The target is a DUF5659 domain-containing protein, or possibly one domain of it: MSRDRLHGDLICTEDGYKTCDLYLAAFFATAGCPIKSTTRDAKKVFFLFENNELIEKLKSDYFLRQAKVDALSYADNIKSLKSLCASIIGSRDSHR

The starting binder is a nanobody, numbered sequentially rather than by an antibody scheme: EVQLVESGGGLVQAGGSLRLSCVASGISISRNAHAWYRQPPGNERDWVATITIDGTYYADSVKGRFTVSRDNAKNTLYLQMNSLEPEDTATYYCWDSRAMIWGQGTLVTVSS

A model of the two together, with the target as the first chain:
Amino acid sequence: MSRDRLHGDLICTEDGYKTCDLYLAAFFATAGCPIKSTTRDAKKVFFLFENNELIEKLKSDYFLRQAKVDALSYADNIKSLKSLCASIIGSRDSHR
Amino acid sequence: EVQLVESGGGLVQAGGSLRLSCVASGISISRNAHAWYRQPPGNERDWVATITIDGTYYADSVKGRFTVSRDNAKNTLYLQMNSLEPEDTATYYCWDSRAMIWGQGTLVTVSS
Repeated sequence: MSRDRLHGDLICTEDGYKTCDLYLAAFFATAGCPIKSTTRDAKKVFFLFENNELIEKLKSDYFLRQAKVDALSYADNIKSLKSLCASIIGSRDSHR
Repeated sequence: EVQLVESGGGLVQAGGSLRLSCVASGISISRNAHAWYRQPPGNERDWVATITIDGTYYADSVKGRFTVSRDNAKNTLYLQMNSLEPEDTATYYCWDSRAMIWGQGTLVTVSS
């Protein structure tokens, strides 16, 4: 918990870094951080990433506006994660 | 079908070297971030190394001993492991950021 910093929706837990920020999650995935799991709280989908030296660097790069990724890869991952979020929410909300 | 197949694992003495390969099919690796992870017996997967278009990154425990690289013509990711230690014993997995998939893994055993 000593490294727990609140920046938007990023939360550091014993299991790693958790975020509902789709664009941050897509950045982590594009930069080589696998999604460990997803959870849902109401209409929000949270992405969990393993806590390691890479994600610490990437988090810093992202919020200091120094992040670099392949542009088309990032766009593709945003689309994939949007589809995943819609699937997760839709499976619970189909009776609406 | 997109697949990643790791190979090159085996039994090696401490201080020795191995080179792991990860051959991708159904997807080009040329611009994707790719990572090596390892899972020691009875433990979670740990990050080892990542190659991106902007560079290579290593966990502190392997820095200076391991080198990640790729050969775009062979659509293959490599992990060169030198100065191996018993703590490096694990199943090694490659991961592709575009397809968001894992390979099946290759076992590395480092004996003292």

All structures and outcomes here are computed predictions, not measurements.

Does changing binder Asp54 to Phe and Ser97 to Asn give better predicted affinity than the starting design has?

Result: No, far poorer predicted affinity. Originally, Asp54 in CDR2 rests against target Lys68, while Ser97 in CDR3 meets target Thr30 and forms a backbone hydrogen bond to target Asn77. The variant cannot be placed reliably, and this round cannot separate the two changes.

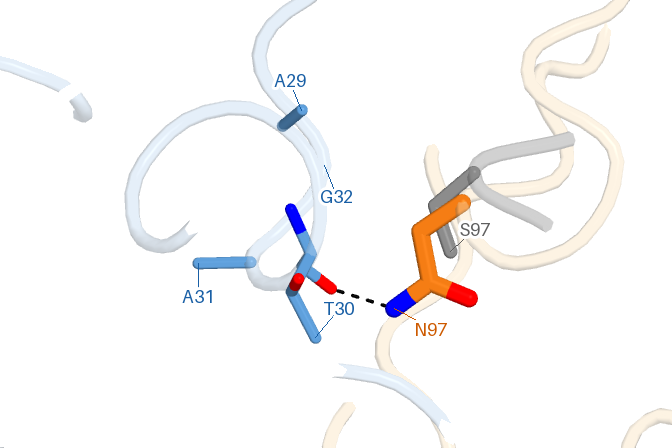
Binder Ser97 to Asn near target Ala29 to Gly32, with the old side chain gray, the new one orange and target residues blue. Only one of the repeated predictions is pictured each time, with dashes for its possible hydrogen bonds; the discussion ignores those that don't recur across predictions.

Tell me whether binder Ala33 to Ile with Ser97 to Arg leaves predicted binding better or worse than the starting design's.

Result: Far worse, as predicted. Ala33 in CDR1 normally lies against target Ala31. Both changes replace small contacting side chains with bulky ones, so crowding could explain why no dependable complex emerges.

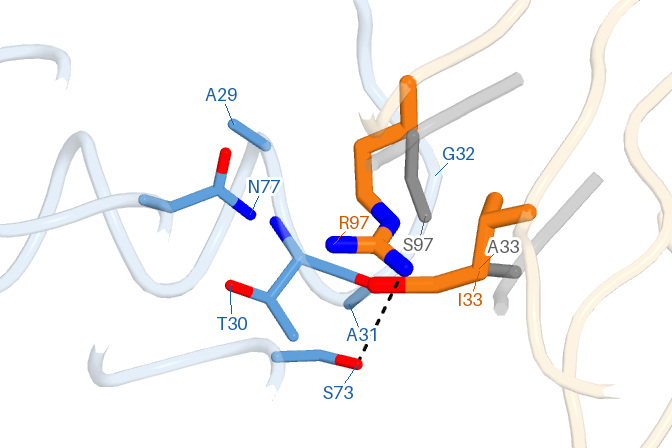
Binder Ala33 to Ile and Ser97 to Arg near target Ala29 to Gly32, Ser73 and Asn77.

Rate binder Asn32 to Lys with Asp54 to Pro as positive, negative or null for predicted affinity.

Result: Negative, most likely, and plainly so. CDR1 position 32 only grazes target Ser73 either way, and Pro54 still meets target Lys68. Binder Trp47 trades target Asn52 for Lys57, binder Tyr57 gains a hydrogen bond to target Asp61, and binder Met100 loses target Asn77. These mixed shifts offer no clear explanation.

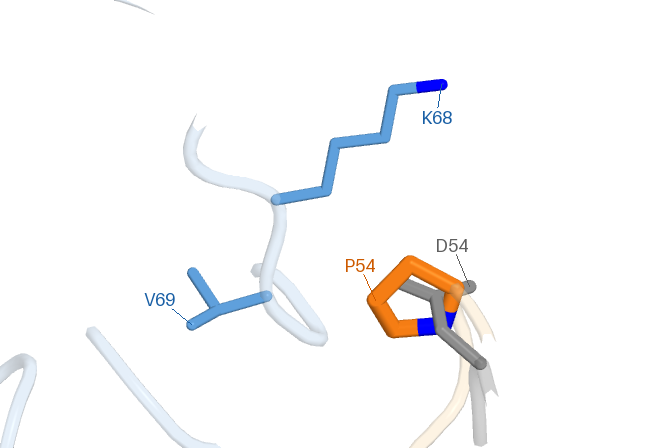
Binder Asp54 to Pro beside target Lys68 and Val69.

Would changing binder Arg31 to Gly, Tyr57 to Ser and Ser97 to Phe make predicted binding weaker or stronger?

Result: Much weaker, most likely, with no trustworthy placement. Glycine cannot keep the salt bridge from Arg31 in CDR1 to target Asp70. Serine lacks the ring that Tyr57 in CDR2 lays against target Leu54 and Lys57, and phenylalanine greatly enlarges position 97. Any of these could contribute.

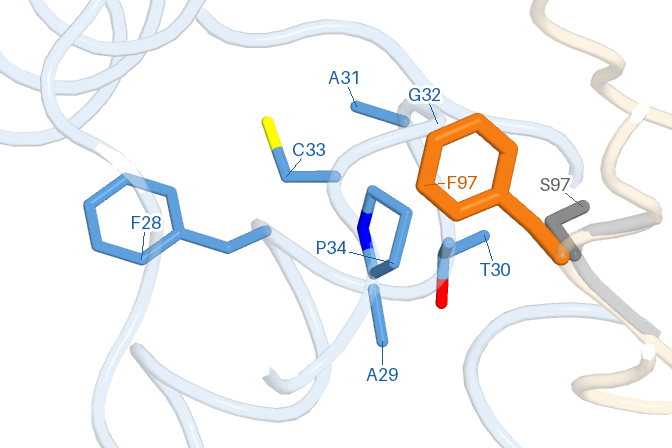
Binder Ser97 to Phe, laid onto the earlier design's pose, near target Phe28 to Pro34.

May I ask whether binder Thr50 to Val with Ser97 to Leu reduces the predicted hold on the target?

Result: Yes, the predicted hold is greatly reduced, and the binding arrangement becomes uncertain. Thr50 in CDR2 normally touches target Leu54; valine keeps its shape but drops its hydroxyl. Every variant enlarging binder position 97 has now fared badly, though always alongside other changes.

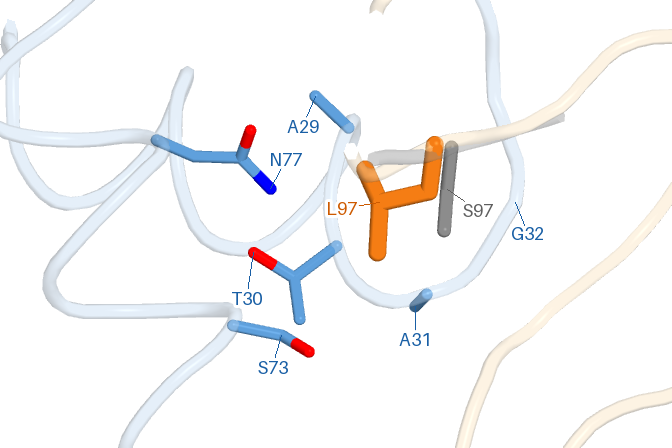
Binder Ser97 to Leu near target Ala29 to Gly32, Ser73 and Asn77.

Does binder Asp54 to Phe alone give better predicted affinity than the starting design has?

Result: Yes, plainly better predicted affinity, making this the best design so far. Aspartate meets only target Lys68, whereas phenylalanine also reaches target Val69. Its broad ring probably suits the valine and the hydrocarbon stretch of the lysine. This also points to Ser97 to Asn as the trouble in the first round.

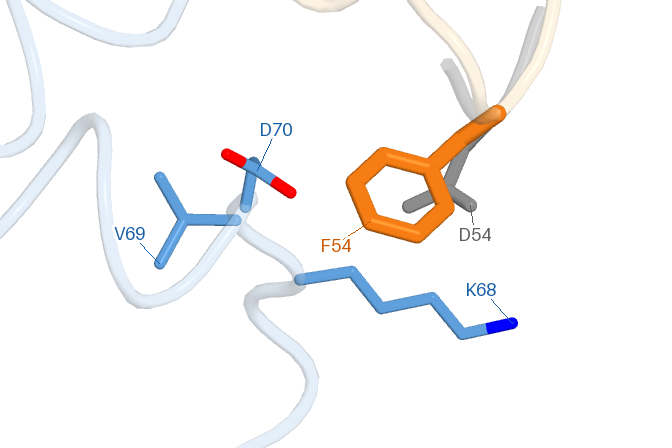
Binder Asp54 to Phe beside target Lys68, Val69 and Asp70.

Tell me whether binder Ala33 to Gly leaves predicted binding better or worse than in the best design so far.

Result: Far worse, by prediction. Without its methyl group, the residue leaves target Ala31 and merely brushes target Thr30. Binder Trp95 gains a hydrogen bond to the backbone of target Gly32, but binder Ser97 loses its bond to target Asn77. The methyl seems to help seat the binder when nothing else compensates.

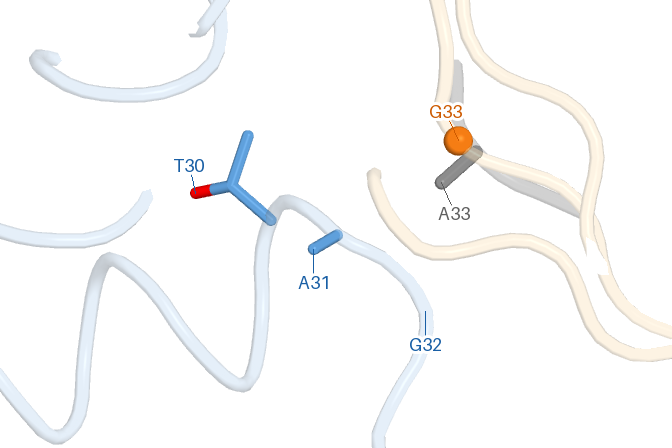
Binder Ala33 to Gly near target Thr30, Ala31 and Gly32.

Rate binder Ser30 to Ala, Ala33 to Gly and Thr52 to Asn together as positive, negative or null for predicted affinity.

Result: Positive, most likely, and clearly so; all three carry forward. CDR1 position 30 makes no lasting contact either way, and Gly33 only skims the target. In CDR2, where Thr52 had no stable partner, Asn52 hydrogen-bonds to the backbone of target Ala31. Binder Thr50 gains a hydrogen bond to the backbone of target Gly32, and framework Tyr37 to target Glu50, while binder Ser97 loses its hydrogen bonds.

Since Gly33 alone does badly, the other changes apparently outweigh or accommodate it. Asn52 is the likelier contributor, though it is not isolated here.

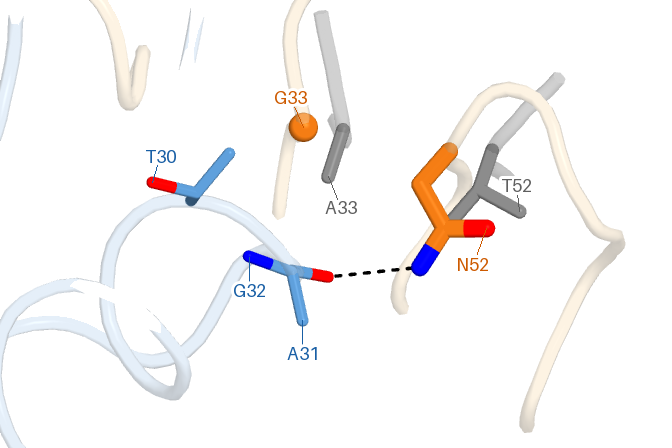
Binder Ala33 to Gly and Thr52 to Asn near target Thr30, Ala31 and Gly32.

Would the binder Asn52 to Met variant be expected to bind more weakly than the best design so far, or more strongly?

Result: Much more weakly, most likely, with no credible complex predicted. Methionine is longer and lacks the amide that bonds to the backbone of target Ala31. This single change suggests that the design relies on a short polar side chain here.

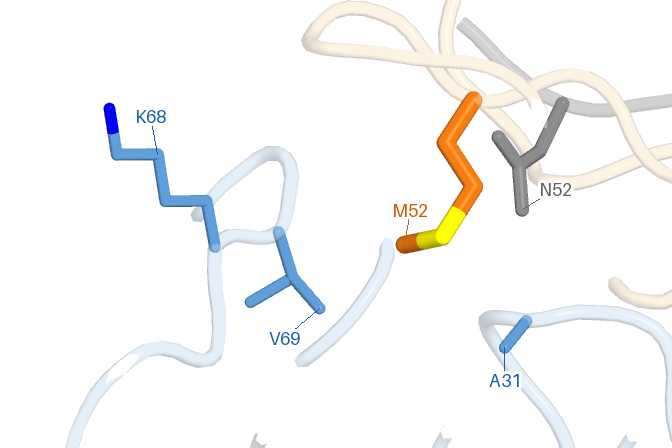
Binder Asn52 to Met near target Ala31, Lys68 and Val69.

If I may ask, do binder Arg31 to Lys, Asn52 to Gln and Ser97 to Gln together reduce the predicted hold?

Result: Yes, the predicted hold falls sharply, and the binder's position is unresolved. Lysine keeps the charge facing target Asp70 but alters its geometry. Gln52 keeps the amide but may overshoot target Ala31, while Gln97 adds bulk beside target Thr30. Their effects cannot be separated.

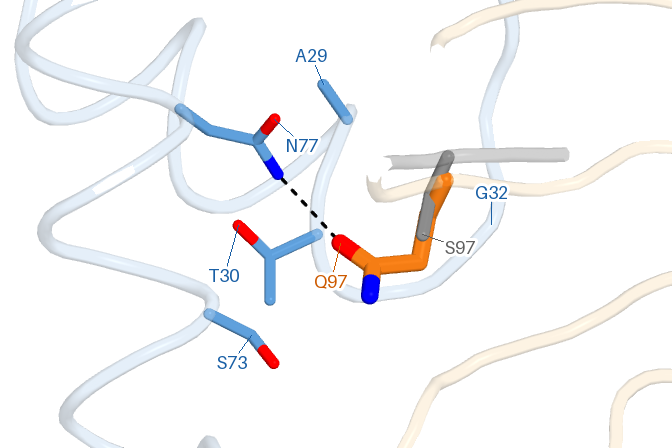
Binder Ser97 to Gln near target Ala29, Thr30, Gly32, Ser73 and Asn77.

Do binder Gly33 to Ala, His34 to Asn and Asn52 to Leu give better predicted affinity than the best design so far has?

Result: No, far poorer predicted affinity, without a reliable placement. Gly33 and His34 in CDR1 have only glancing contacts around target Gly32. Leucine resembles asparagine in size but cannot make its hydrogen bond to target Ala31, a plausible though unisolated cause.

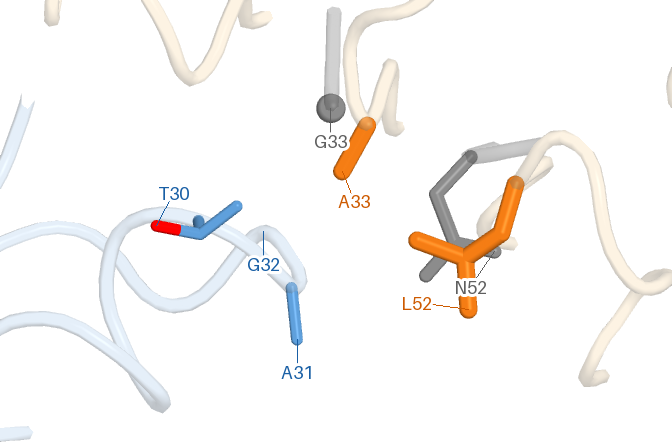
Binder Gly33 to Ala and Asn52 to Leu near target Thr30, Ala31 and Gly32.

Tell me whether binder Asn52 to Glu with Tyr57 to Met leaves predicted binding better or worse.

Result: Far worse, in the model. Met57 keeps tyrosine's contacts with target Leu54 and Lys57. Glu52, however, gives up the bond to target Ala31 and only brushes target Lys68 and Val69. Binder Tyr37 also switches its hydrogen bond from target Glu50 to the backbone of target Gly32. A carboxylate cannot donate a hydrogen bond as an amide does, which may explain the decline, though Met57 could contribute.

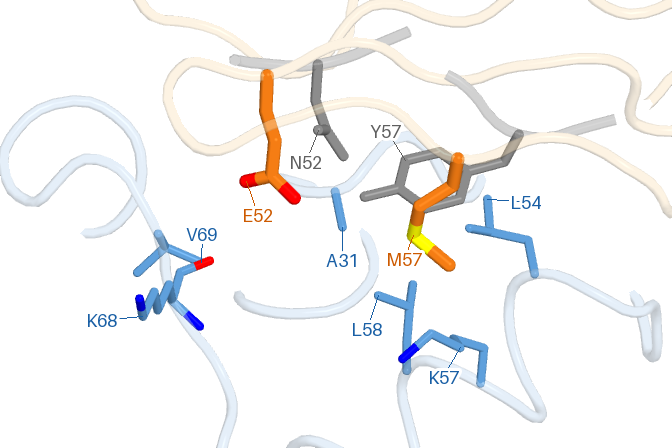
Binder Asn52 to Glu and Tyr57 to Met near target Ala31, Leu54, Lys57, Leu58, Lys68 and Val69.

Rate binder Gly33 to Ala with Ile53 to Pro as positive, negative or null for predicted affinity.

Result: Positive, most likely, by a clear margin, and both changes are kept. Ala33 again rests against target Ala31, and binder Ser97 regains its backbone bond to target Asn77. In CDR2, Pro53 gives up isoleucine's contact with target Asp70, and Thr50 loses its hydrogen bond to target Gly32. The restored methyl fits the earlier evidence, and proline might steady the loop, but neither can take sole credit.

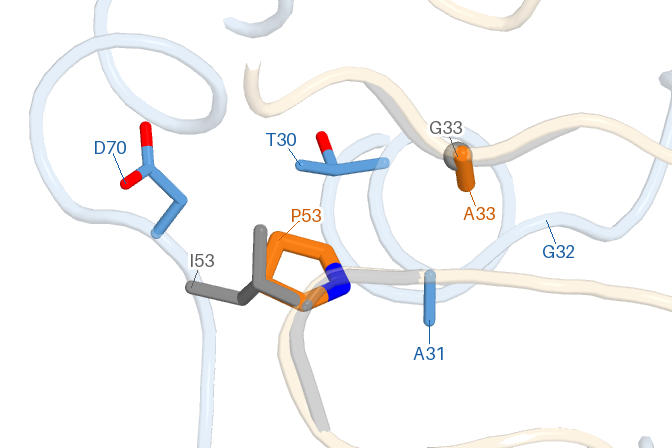
Binder Gly33 to Ala and Ile53 to Pro near target Thr30 to Gly32 and Asp70.

Would binder Ala33 to Pro with Met100 to Asn make predicted binding weaker or stronger than in the best design so far?

Result: Much weaker, most likely; no convincing complex forms in the prediction. Proline may distort the binder's backbone opposite target Ala31. In CDR3, a short polar asparagine replaces the methionine lying against target Asn77 and Leu81. Either could be responsible.

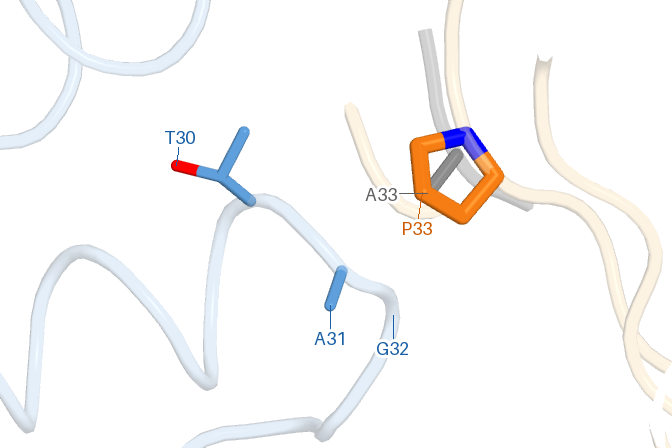
Binder Ala33 to Pro near target Thr30, Ala31 and Gly32.

May I ask whether binder Phe54 to Pro with Ala59 to Ser reduces the predicted hold?

Result: Yes, the predicted hold is much reduced. Pro54 loses target Val69 and scarcely reaches target Lys68, while CDR2 position 59 grazes target Glu53 as before. New polar contacts, including a salt bridge from binder Arg98 to target Asp76, do not compensate, and binder Glu44 loses its salt bridge to target Lys36. Removing the ring is the likelier cause, given its benefit when introduced alone.

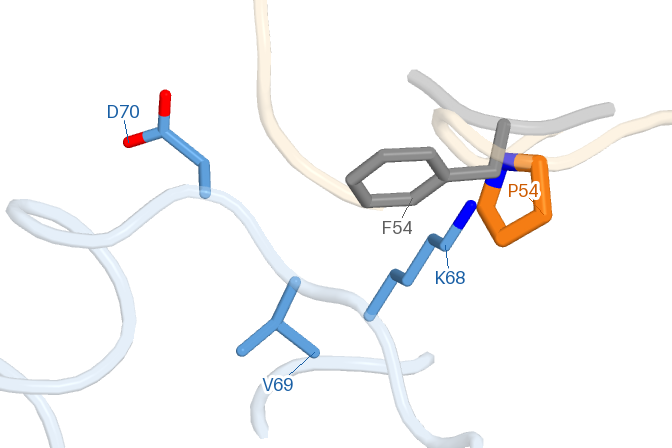
Binder Phe54 to Pro beside target Lys68, Val69 and Asp70.

Does binder His34 to Leu give better predicted affinity than the best design so far has?

Result: No, about equal predicted affinity, and His34 stays. Neither side chain keeps contact with the target, which probably explains the tolerance. Binder Thr50 loses touch with target Gly32 at no evident cost.

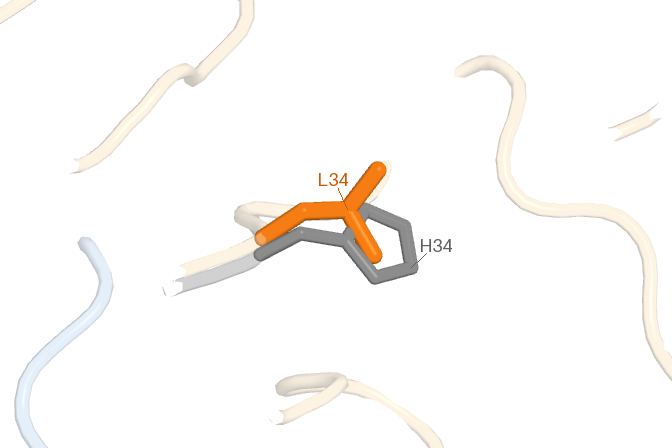
Binder His34 to Leu, with no target residue close enough to be drawn.

Tell me whether binder Ser97 to Thr leaves predicted binding better or worse.

Result: Far worse, as modelled. Threonine meets target Ala29 and Gly32 instead of Thr30, and the backbone bond to target Asn77 disappears. Nearby binder Trp95 loses target Ala29, Gly32 and Cys33, although binder Arg98 gains a salt bridge to target Asp76. Even with the hydroxyl retained, an extra methyl seems enough to unseat CDR3.

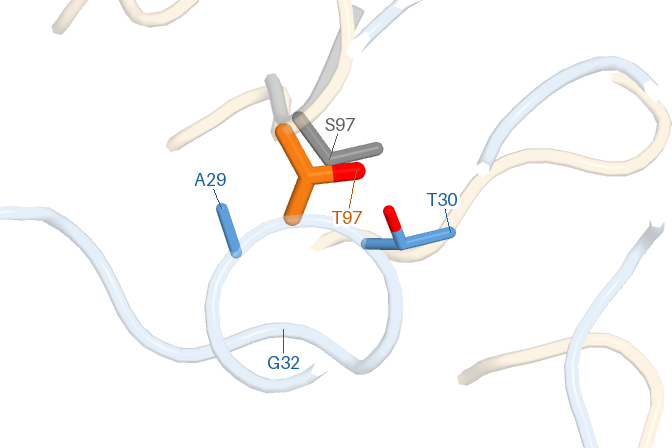
Binder Ser97 to Thr near target Ala29, Thr30 and Gly32.

Rate binder Ser97 to Ile as positive, negative or null for predicted affinity.

Result: Strongly negative, most likely, and the binder cannot be positioned with confidence. Isoleucine puts a branched, nonpolar group where serine fits against target Thr30. Polar and nonpolar replacements alike fare badly here, suggesting that space is the constraint.

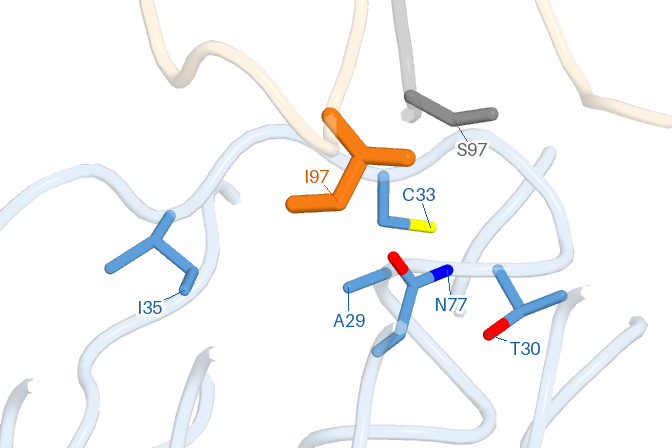
Binder Ser97 to Ile near target Ala29, Thr30, Cys33, Ile35 and Asn77.

Would binder Thr50 to Pro with Asn52 to Phe make predicted binding weaker or stronger?

Result: Much weaker, most likely, with no dependable binding arrangement. Proline may disrupt the backbone where Thr50 meets target Gly32 and Leu54, and phenylalanine cannot supply the hydrogen bond to target Ala31. The round does not distinguish these effects.

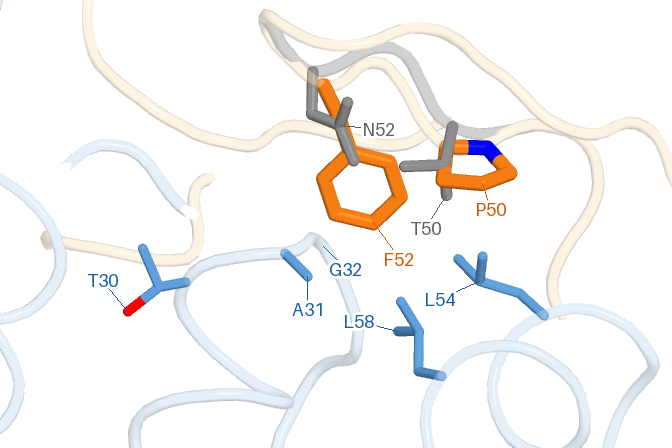
Binder Thr50 to Pro and Asn52 to Phe, laid onto the earlier design's pose, near target Thr30 to Gly32, Leu54 and Leu58.

The best design overall carries Ser30 to Ala, Thr52 to Asn, Ile53 to Pro and Asp54 to Phe, with Ala33 restored. It has a confidently modelled interface and is predicted to bind far better than the start: EVQLVESGGGLVQAGGSLRLSCVASGISIARNAHAWYRQPPGNERDWVATINPFGTYYADSVKGRFTVSRDNAKNTLYLQMNSLEPEDTATYYCWDSRAMIWGQGTLVTVSS

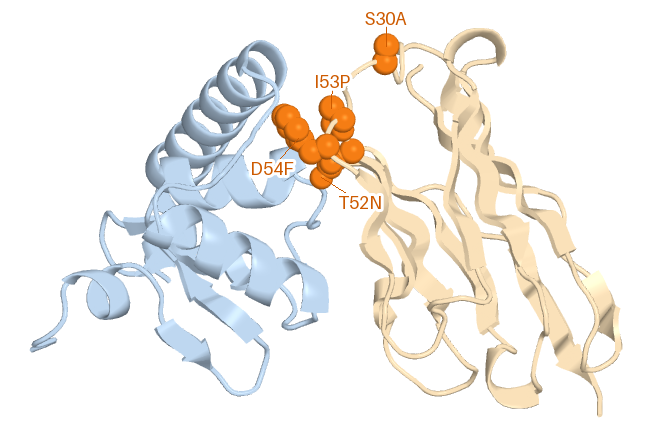
The final complex, with the target pale blue, the binder pale orange and side chains that differ from the start as orange spheres.

The predictions favor a close fit around target Ala29 to Pro34, where a helix gives way to a loop. On the binder, that means a small serine at 97, an alanine at 33 against target Ala31, and an asparagine at 52 bonding to that same residue's backbone. They also favor phenylalanine at binder position 54, covering target Lys68 and Val69.

Other binder residues complete the modelled interface, though none is tested alone. Aromatic Trp95, Tyr37 and Trp102 gather around target Pro34; Trp47, Thr50 and Tyr57 surround target Leu54; and Met100 meets target Leu81. Binder Arg31 and Glu44 form salt bridges to target Asp70 and Lys36, respectively. Binder position 34, out of contact, tolerates leucine.

The predictions argue against anything larger than serine at binder position 97, and against longer or nonpolar replacements for Asn52. They also disfavor glycine at 33 without compensating changes and, less conclusively, proline at 54.